# Designing a minibinder against 3-hydroxyisobutyryl-CoA hydrolase

A lysine in a surface loop, with a charged tip on a long, greasy stem, was the most distinctive residue at this site on the mitochondrial 3-hydroxyisobutyryl-CoA hydrolase of *Acrobeloides nanus*. Nothing was measured experimentally: all structures and binding effects were computed.

Target: MDSSYNLNSETCLISEVDNKRVIQLNRPNVMNAFDGHMIIKMQQCLESWNKDPNVDLVIIKGNHKAFCSGGDVLDLTGAAKKGDITRYKNFIKLMHSVKSFSKPYIALIDGLTMGGGCGLALNGPFVVATERTLLSMPETSIGFYPDSGSAHFFKGNFGLFLGLTGFRLKGADVFHAGLATHYASFI

Starting binder, 93 residues: MIKITYEEFAEILEEVAEGIPEEIKKAIYEAFKEVASLPGRDYYDIINESFELVAEHFGLDPDDDFNEDVLMIRYYTMKVIQIAKVRGELEAN

Structure prediction before any mutation:
């Protein structure tokens, strides 16, 4: 881990408001791409909060420019080239934890939402798009195509279609296509 | 300095997304070359400053969250630099 870059930064900001928990993805210089550390942190939070009687719901968000641009290629692909598939396995576990979370899990996909970032949102029951939402699964967004596992985490055949074609949906189209469950405007 | 050729860099960009206009690919490459040759830039400085140069080149506001071109250029710039670095094709940094 680069010592100067990571000494004072939190890549997942966790906050509490009464019985609500908020995960804010916080790597703005890479459009909130997630690395192995963020995967583990989110997994630990979801496991703990799923069983905590003081937690009623979870909100996951980014910033207005990006919700999540997918996996950090440097971190996730670098480990895989060395034969270390732990980060991939942890990502799959995280996607399962999102899908099976027993309480409301609300993804605020304000801004760019790409690849594995779609998995963090679309595997949950509540997805709020905005006029800034730009959602896509480019063919290479999941790192390297030999793991077609991303299709396991997206709803139905439409998720597979987005993954194979790289089609982009913007703003209200994400809601009208049935990928977002809600639409909010910040204009 | 940097060793990656435009042709190698453009191939990476086409892996990121098909059909990126040639003028966008060239602008990203030239911005990357310029920024990566400067001393004291870390990996994230290179990504962000390269994107800002590309935005300036096209007369785009880099903070325009509603402009699809701005968002996609930022995404392309980030991904190509990440992939080049992973593949060992980015040795100036």
């Amino acid at each position: 881990m680069d010592s100067s870059y990571n000494l004072n930064s939190e890549t997942c900001l966790i906050s509490e408001v009464d019985n609500k928990r908020v995960i804010q993805l916080n790597r703005p210089n890479v459009m909130n791409a997630f690395d192995g550390h963020m995967i583990i942190k989110m997994q630990q939070c979801l496991e703990s909060w799923n069983k905590d009687p003081n937690v009623d719901l979870v909100i996951i968000k980014g910033n207005h420019k990006a919700f999540c641009s997918g996996g950090d290629v440097l971190d996730l692909t670098g480990a895989a080239k060395k034969g270390d598939i732990t980060r991939y396995k942890n990502f799959i576990k995280l996607m399962h934890s999102v899908k099976s979370f027993s309480k409301p899990y609300i993804a605020l996909i304000d801004g760019l939402t790409m690849g594995g970032g779609c998995g963090l949102a679309l595997n949950g029951p509540f997805v709020v798009a905005t006029e800034r939402t730009l959602l896509s699964m480019p063919e290479t967004s999941i790192g390297f195509y030999p793991d077609s596992g991303s299709a396991h985490f997206f709803k139905g055949n439409f998720g597979l279609f987005l993954g194979l074609t790289g089609f982009r949906l913007k703003g209200a189209d994400v809601f009208h296509a049935g990928l977002a469950t809600h639409y909010a405007s910040f204009i | 300095m940097i060793k990656i050729t435009y042709e190698e860099f453009a191939e990476i960009l086409e892996e990121v997304a098909e059909g990126i206009p040639e003028e966008i690919k060239k602008a990203i490459y030239e911005a990357f070359k310029e920024v990566a040759s400067l001393p004291g830039r870390d990996y994230y400085d290179i990504i962000n400053e390269s994107f800002e140069l590309v935005a300036e080149h096209f007369g785009l506001d880099p903070d325009d969250d509603f402009n699809e071109d701005v968002l996609m250029i930022r995404y392309y710039t980030m991904k190509v630099i990440q992939i080049a670095k992973v593949r060992g094709e980015l040795e100036a940094n």

Each mutant was made from the working design, the best so far, and compared with it. Changes always refer to the binder, which began without a reliably modelled position on the target.

## 1. E15Q, Y44S, M72Q

Given E15Q, Y44S and M72Q, the model expected diminished binding. The changes removed a charge from helix 1 and put polar groups in place of hydrophobic bulk in helices 3 and 4. Neither design docked convincingly, so contacts offered no explanation.

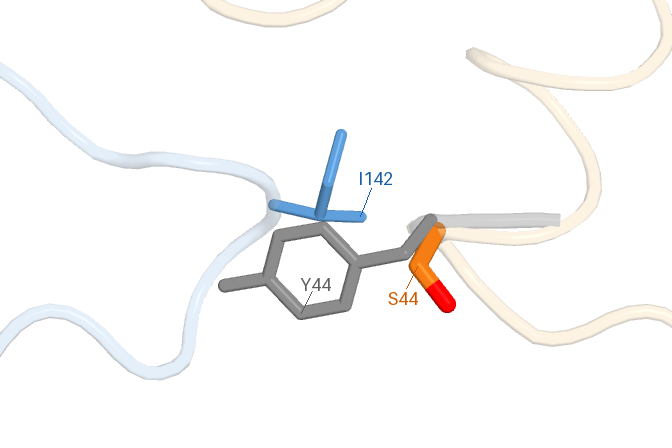
Y44S near target I142, with the old binder laid onto the new pose (old side chain gray, new orange, target blue). In every panel, a dashed line is a polar contact in that particular model; some don't hold up in repeat predictions, and the text doesn't count them.

## 2. M72D, K85Y, V86A

Summary for M72D, K85Y and V86A: a predicted setback. Helix 4 gained an acid and an aromatic ring and lost a branched side chain. Its placement stayed too uncertain to suggest a cause.

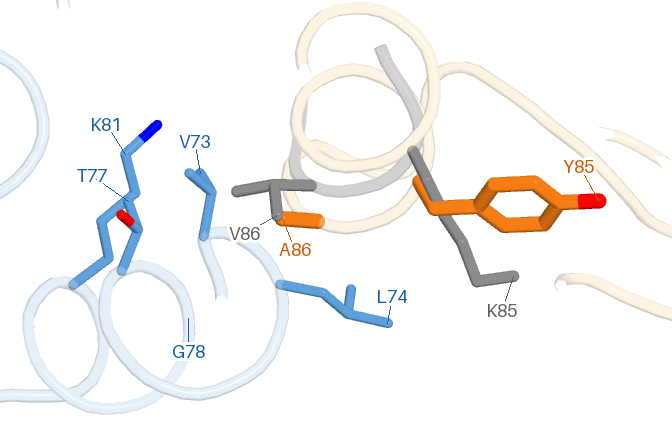
V86A and K85Y with target V73, L74, T77, G78 and K81.

## 3. Y44V, R74Y, V86M

The thing to know about Y44V, R74Y and V86M was that they weakened the predicted interaction. Helix 3 lost a ring, while helix 4 gained one and a longer hydrophobic side chain. Again, there were no trustworthy contacts to interpret.

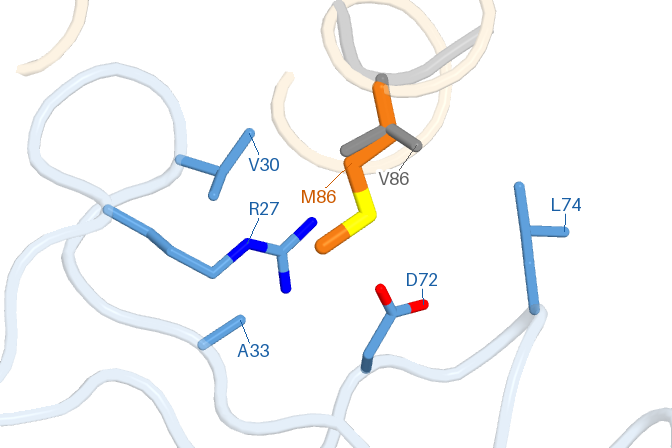
V86M with target V30, D72 and L74, the old binder laid onto the new pose.

## 4. N48M, F66Y, R87N

With N48M, F66Y and R87N, the model expected poorer binding. These made helix 3 greasier, added a hydroxyl to a loop and took a charge from helix 4. The binder still found no dependable position.

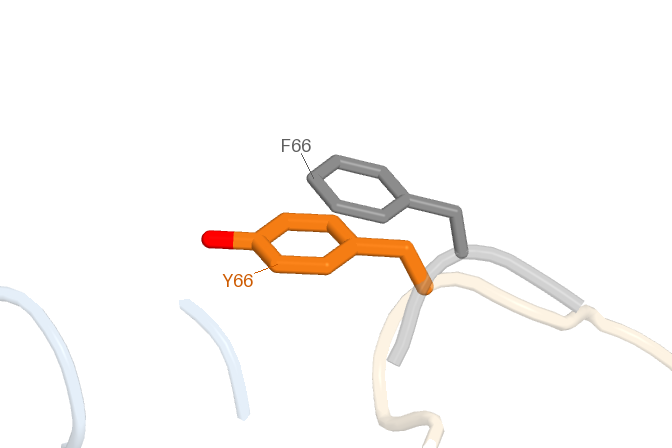
F66Y, the old binder laid onto the new pose, with no target residue close enough to draw.

## 5. Y43D

Summary for Y43D: a large predicted improvement, which became the working design. With a small acid replacing this helix 3 ring, the binder docked in a credible orientation. D43 itself only grazed target L74, so its contacts did not explain the gain. The tyrosine may have obstructed this fit or favored competing ones.

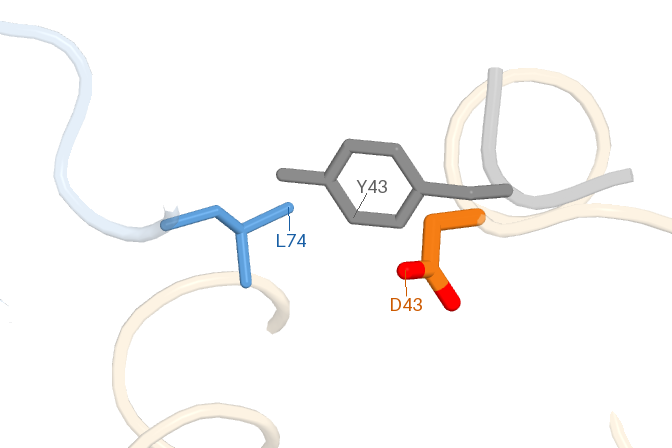
Y43D beside target L74.

## 6. Y44D, Q82S, V86E

Together, Y44D, Q82S and V86E greatly weakened the predicted interaction, and the docking became unreliable. In helix 3, Y44 had rested on target V30 and hydrogen-bonded to target R27. In helix 4, Q82 and V86 had covered target V73 and L74, with V86 also reaching T77, G78 and K81. Acids and a short serine were probably poor cover for this largely nonpolar patch.

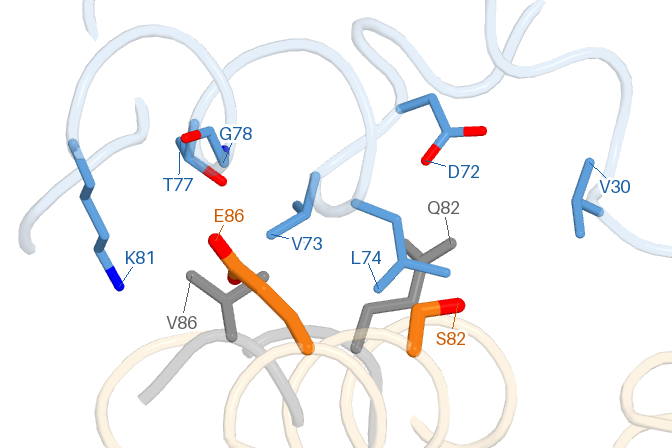
V86E and Q82S with target V30, V73, L74, T77 and K81.

## 7. R74M, K79Q, V86E

Given R74M, K79Q and V86E, the model expected greatly diminished binding. Before this helix 4 mutant lost its defined position, R74 had leaned on target M31 and K79 had hydrogen-bonded to the backbone of target G71. V86E, shared with the previous mutant, was a plausible culprit, since burying a carboxylate against valine and leucine is costly. It was never tested alone.

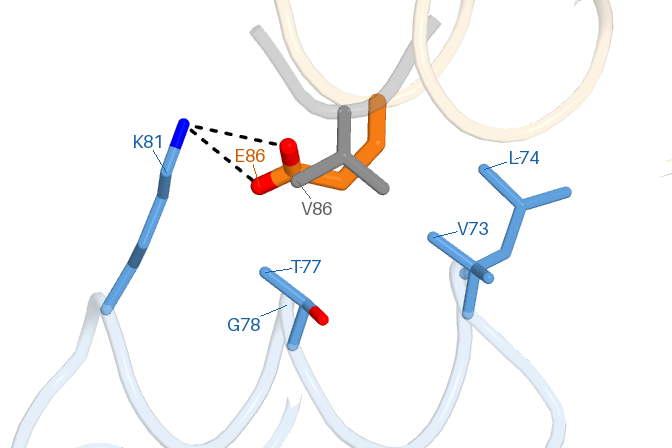
V86E with target V73, L74, T77, G78 and K81.

## 8. E15Q, E68W, L71Y

Summary for E15Q, E68W and L71Y: a predicted setback. In helix 4, W68 kept contact with target L134 and met K170, but gave up the salt bridge to target R168. Y71 also stayed on L134, adding target G111 and a hydrogen bond to the backbone of target H64.

Elsewhere, position 15 lost its backbone hydrogen bond to target T140, and binder D65 left target K65. The new aromatic contacts apparently did not repay these losses.

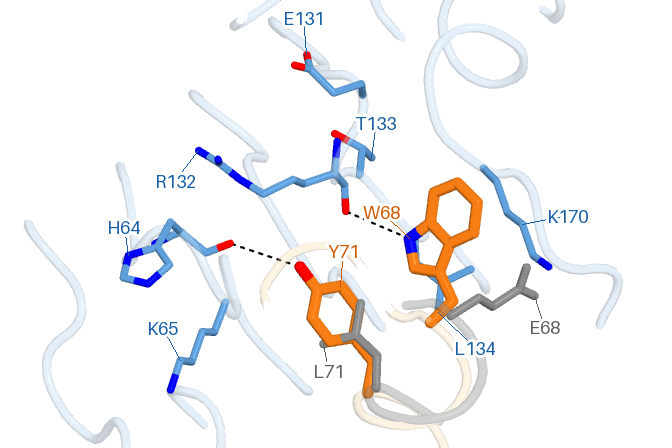
L71Y and E68W with target H64, K65, L134 and K170.

## 9. E15L, E68V, R87M

The notable thing about E15L, E68V and R87M was a much weaker predicted interaction. V68 touched target K170 but lost both L134 and the R168 salt bridge. L15 merely brushed target F158, without the bond to T140, and M87 lost the arginine's faint contact with target K81. Removing the acid from a basic neighborhood may again have hurt.

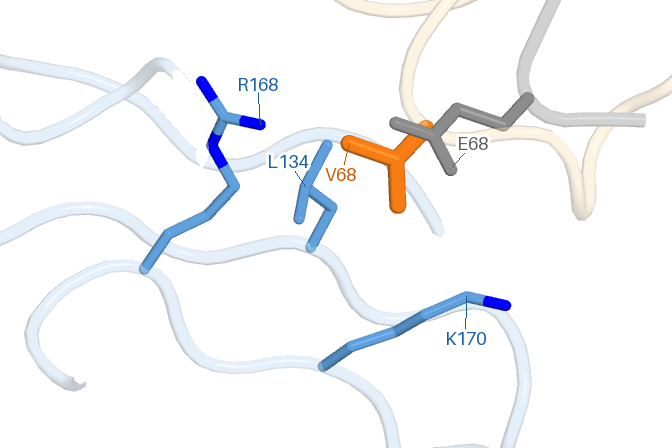
E68V with target L134, R168 and K170.

## 10. L71I, E89Y, L90F

For L71I, E89Y and L90F, the model expected improved binding, and all three entered the working design. In helix 4, position 71 moved from target L134 to L112, another strand leucine that may have suited isoleucine's shape. Loop positions 89 and 90 made no lasting target contact before or after, and binder F66 left target E131. The contacts did not settle which change helped.

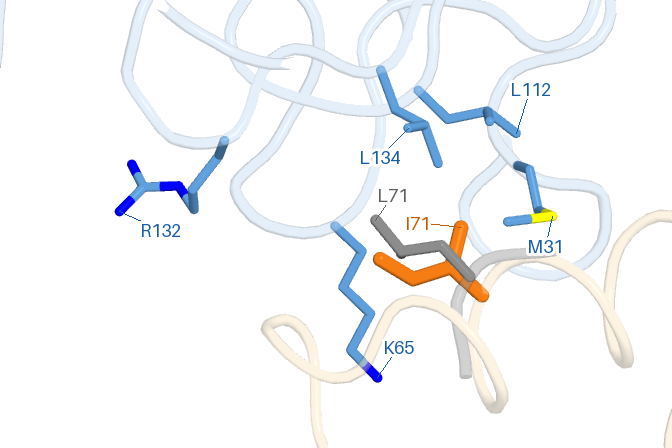
L71I with target K65, L112 and L134.

## 11. I12M, D63E, F66L

Summary for I12M, D63E and F66L: a setback in predicted binding. In the loop, the longer E63 gained a salt bridge to target K65, and L66 stayed against target R132. Position 12, in helix 1, remained clear of the target. Leucine may have covered the arginine less well than a flat ring, but the contacts showed no obvious loss.

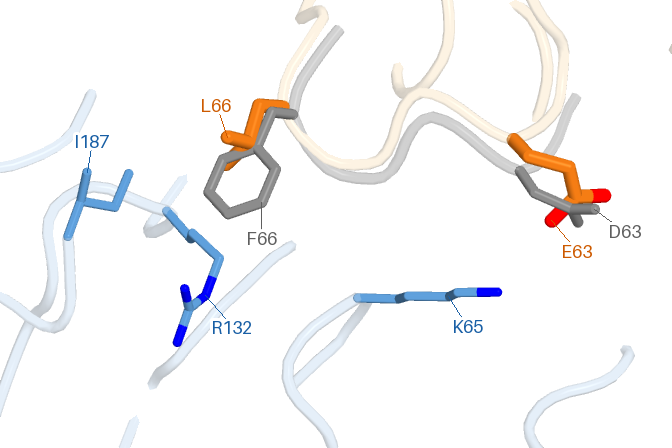
F66L and D63E with target K65, R132 and I187.

## 12. E15Q, D63E, D65Q

In combination, E15Q, D63E and D65Q weakened the predicted interaction. Position 15 switched its backbone hydrogen bond from target T140 to S141 and gained contact with I142. E63 again paired with target K65, but the neutral Q65 only skimmed that lysine, which D65 had lain against. Moving the loop's acid may have been a poor trade.

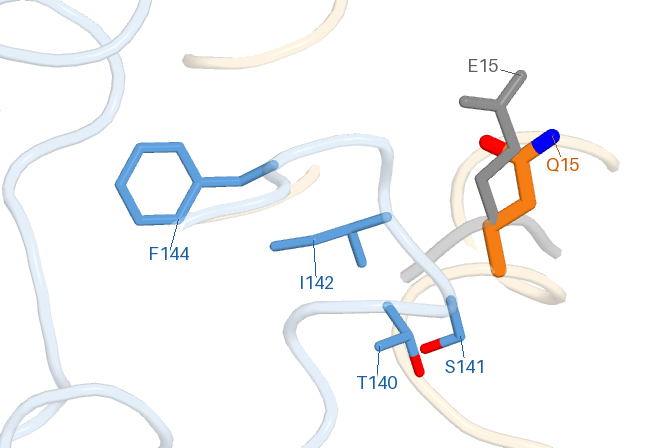
E15Q with target T140, S141, I142 and F144.

## 13. I83Y

Given I83Y, the model expected essentially unaltered binding, and the change was not kept. The helix 4 tyrosine settled against target V73, which isoleucine had scarcely reached. The binder also shifted, perhaps offsetting the extra contact.

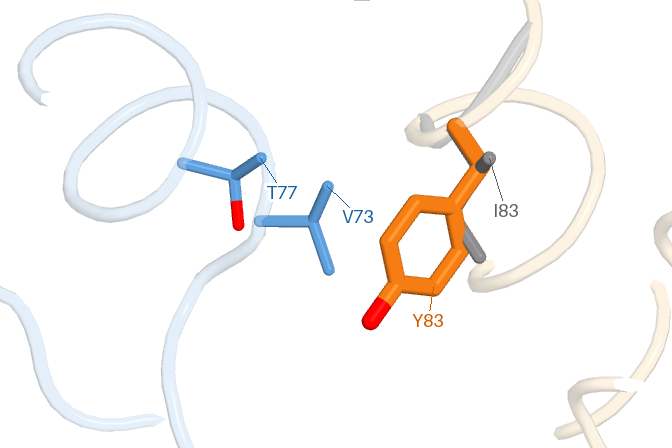
I83Y with target V73 and T77, the old binder laid onto the new pose.

## 14. R74Q, K79M, Q82M

Summary for R74Q, K79M and Q82M: a large predicted improvement, carried into the working design. All three lay in helix 4. R74 had held a positive charge near target K65, whereas Q74 hydrogen-bonded to that lysine and kept the contact with target M31. M82 gave up a hydrogen bond to target D72 but added V30 to its contacts with target V73 and L74. M79 lost the bond to target G71 and only lightly met V73 and I142.

Binder P62 and I71 also engaged target K65, and N48 reached target N29, while V86 left target K81. Relieved repulsion and better hydrophobic cover were likely reasons for the gain, though no change was isolated.

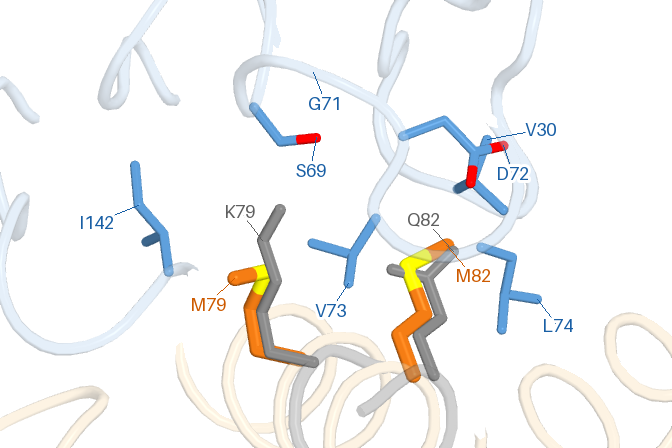
Q82M and K79M with target V30, G71, D72, V73, L74 and I142.

## 15. E68D, M78K, V86E

The thing to know about E68D, M78K and V86E was that they sharply weakened the predicted interaction, leaving the binder's position in doubt. E68 had lain on target L134 and by now paired with K170, which a shorter aspartate might struggle to reach. The other two helix 4 changes put charges where M78 had covered target V30 and V86 had covered target V73, L74 and T77.

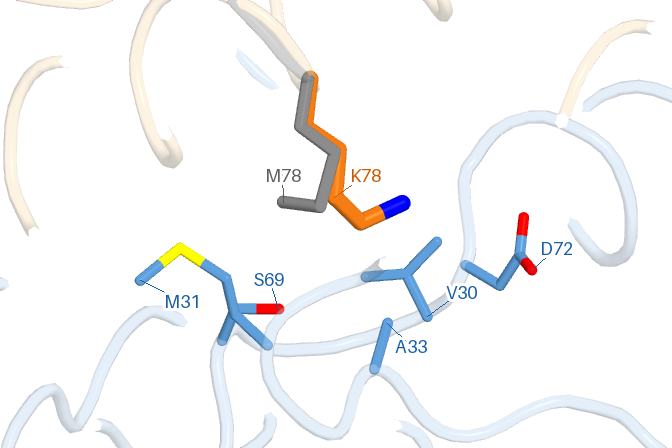
M78K with target V30, M31 and D72, the mutant laid onto the earlier design's pose.

## 16. I47L, M72R, V86A

Given I47L, M72R and V86A, the model expected far poorer binding, with no reliable docking. I47, in helix 3, had been marginally in touch with target L74. M72 had rested against target R168, so arginine there probably brought repulsion, while A86 offered less cover than valine for target V73 and L74.

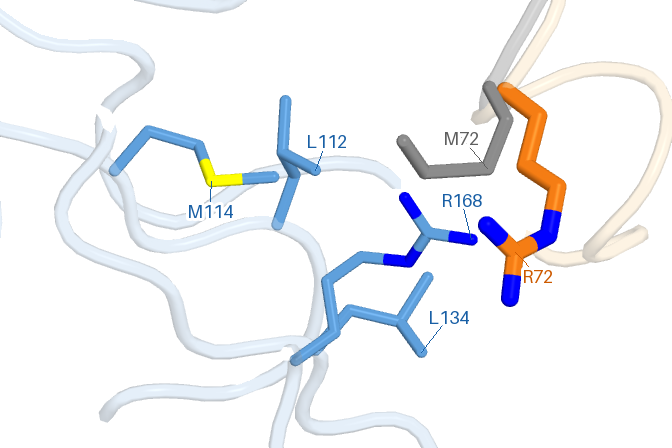
M72R with target L112, M114, L134 and R168, the mutant laid onto the earlier design's pose.

## What the predictions favored

The best design was mutant 14, carrying Y43D, L71I, R74Q, K79M, Q82M, E89Y and L90F. It had a confidently modelled interface and far better predicted binding than the start.

Final binder: MIKITYEEFAEILEEVAEGIPEEIKKAIYEAFKEVASLPGRDDYDIINESFELVAEHFGLDPDDDFNEDVIMIQYYTMMVIMIAKVRGYFEAN

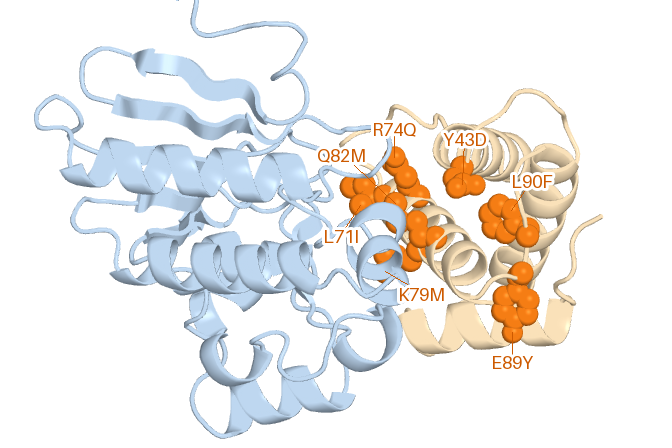
The final complex, target pale blue and binder pale orange, with side chains that differ from the start as orange spheres.

The predictions favored hydrophobic cover for target V30, V73 and L74, shared among binder Y44, M78, M82 and V86, with Y44 also hydrogen-bonding to target D72. Binder I71 and Y75 covered target L112, and Y75 reached M114. Aspartate was preferred to tyrosine at binder position 43, the only gain traced to a single change.

The target's basic residues were best met by acidic or neutral partners: binder D65 and Q74 at K65, F66 at R132, M72 and the hydrogen-bonding Y76 at R168, and E68 at K170. Although the evidence came from combined changes, the predictions argued against replacing binder E68 or V86, putting charges on the hydrophobic patch, or placing positive side chains beside target K65 or R168.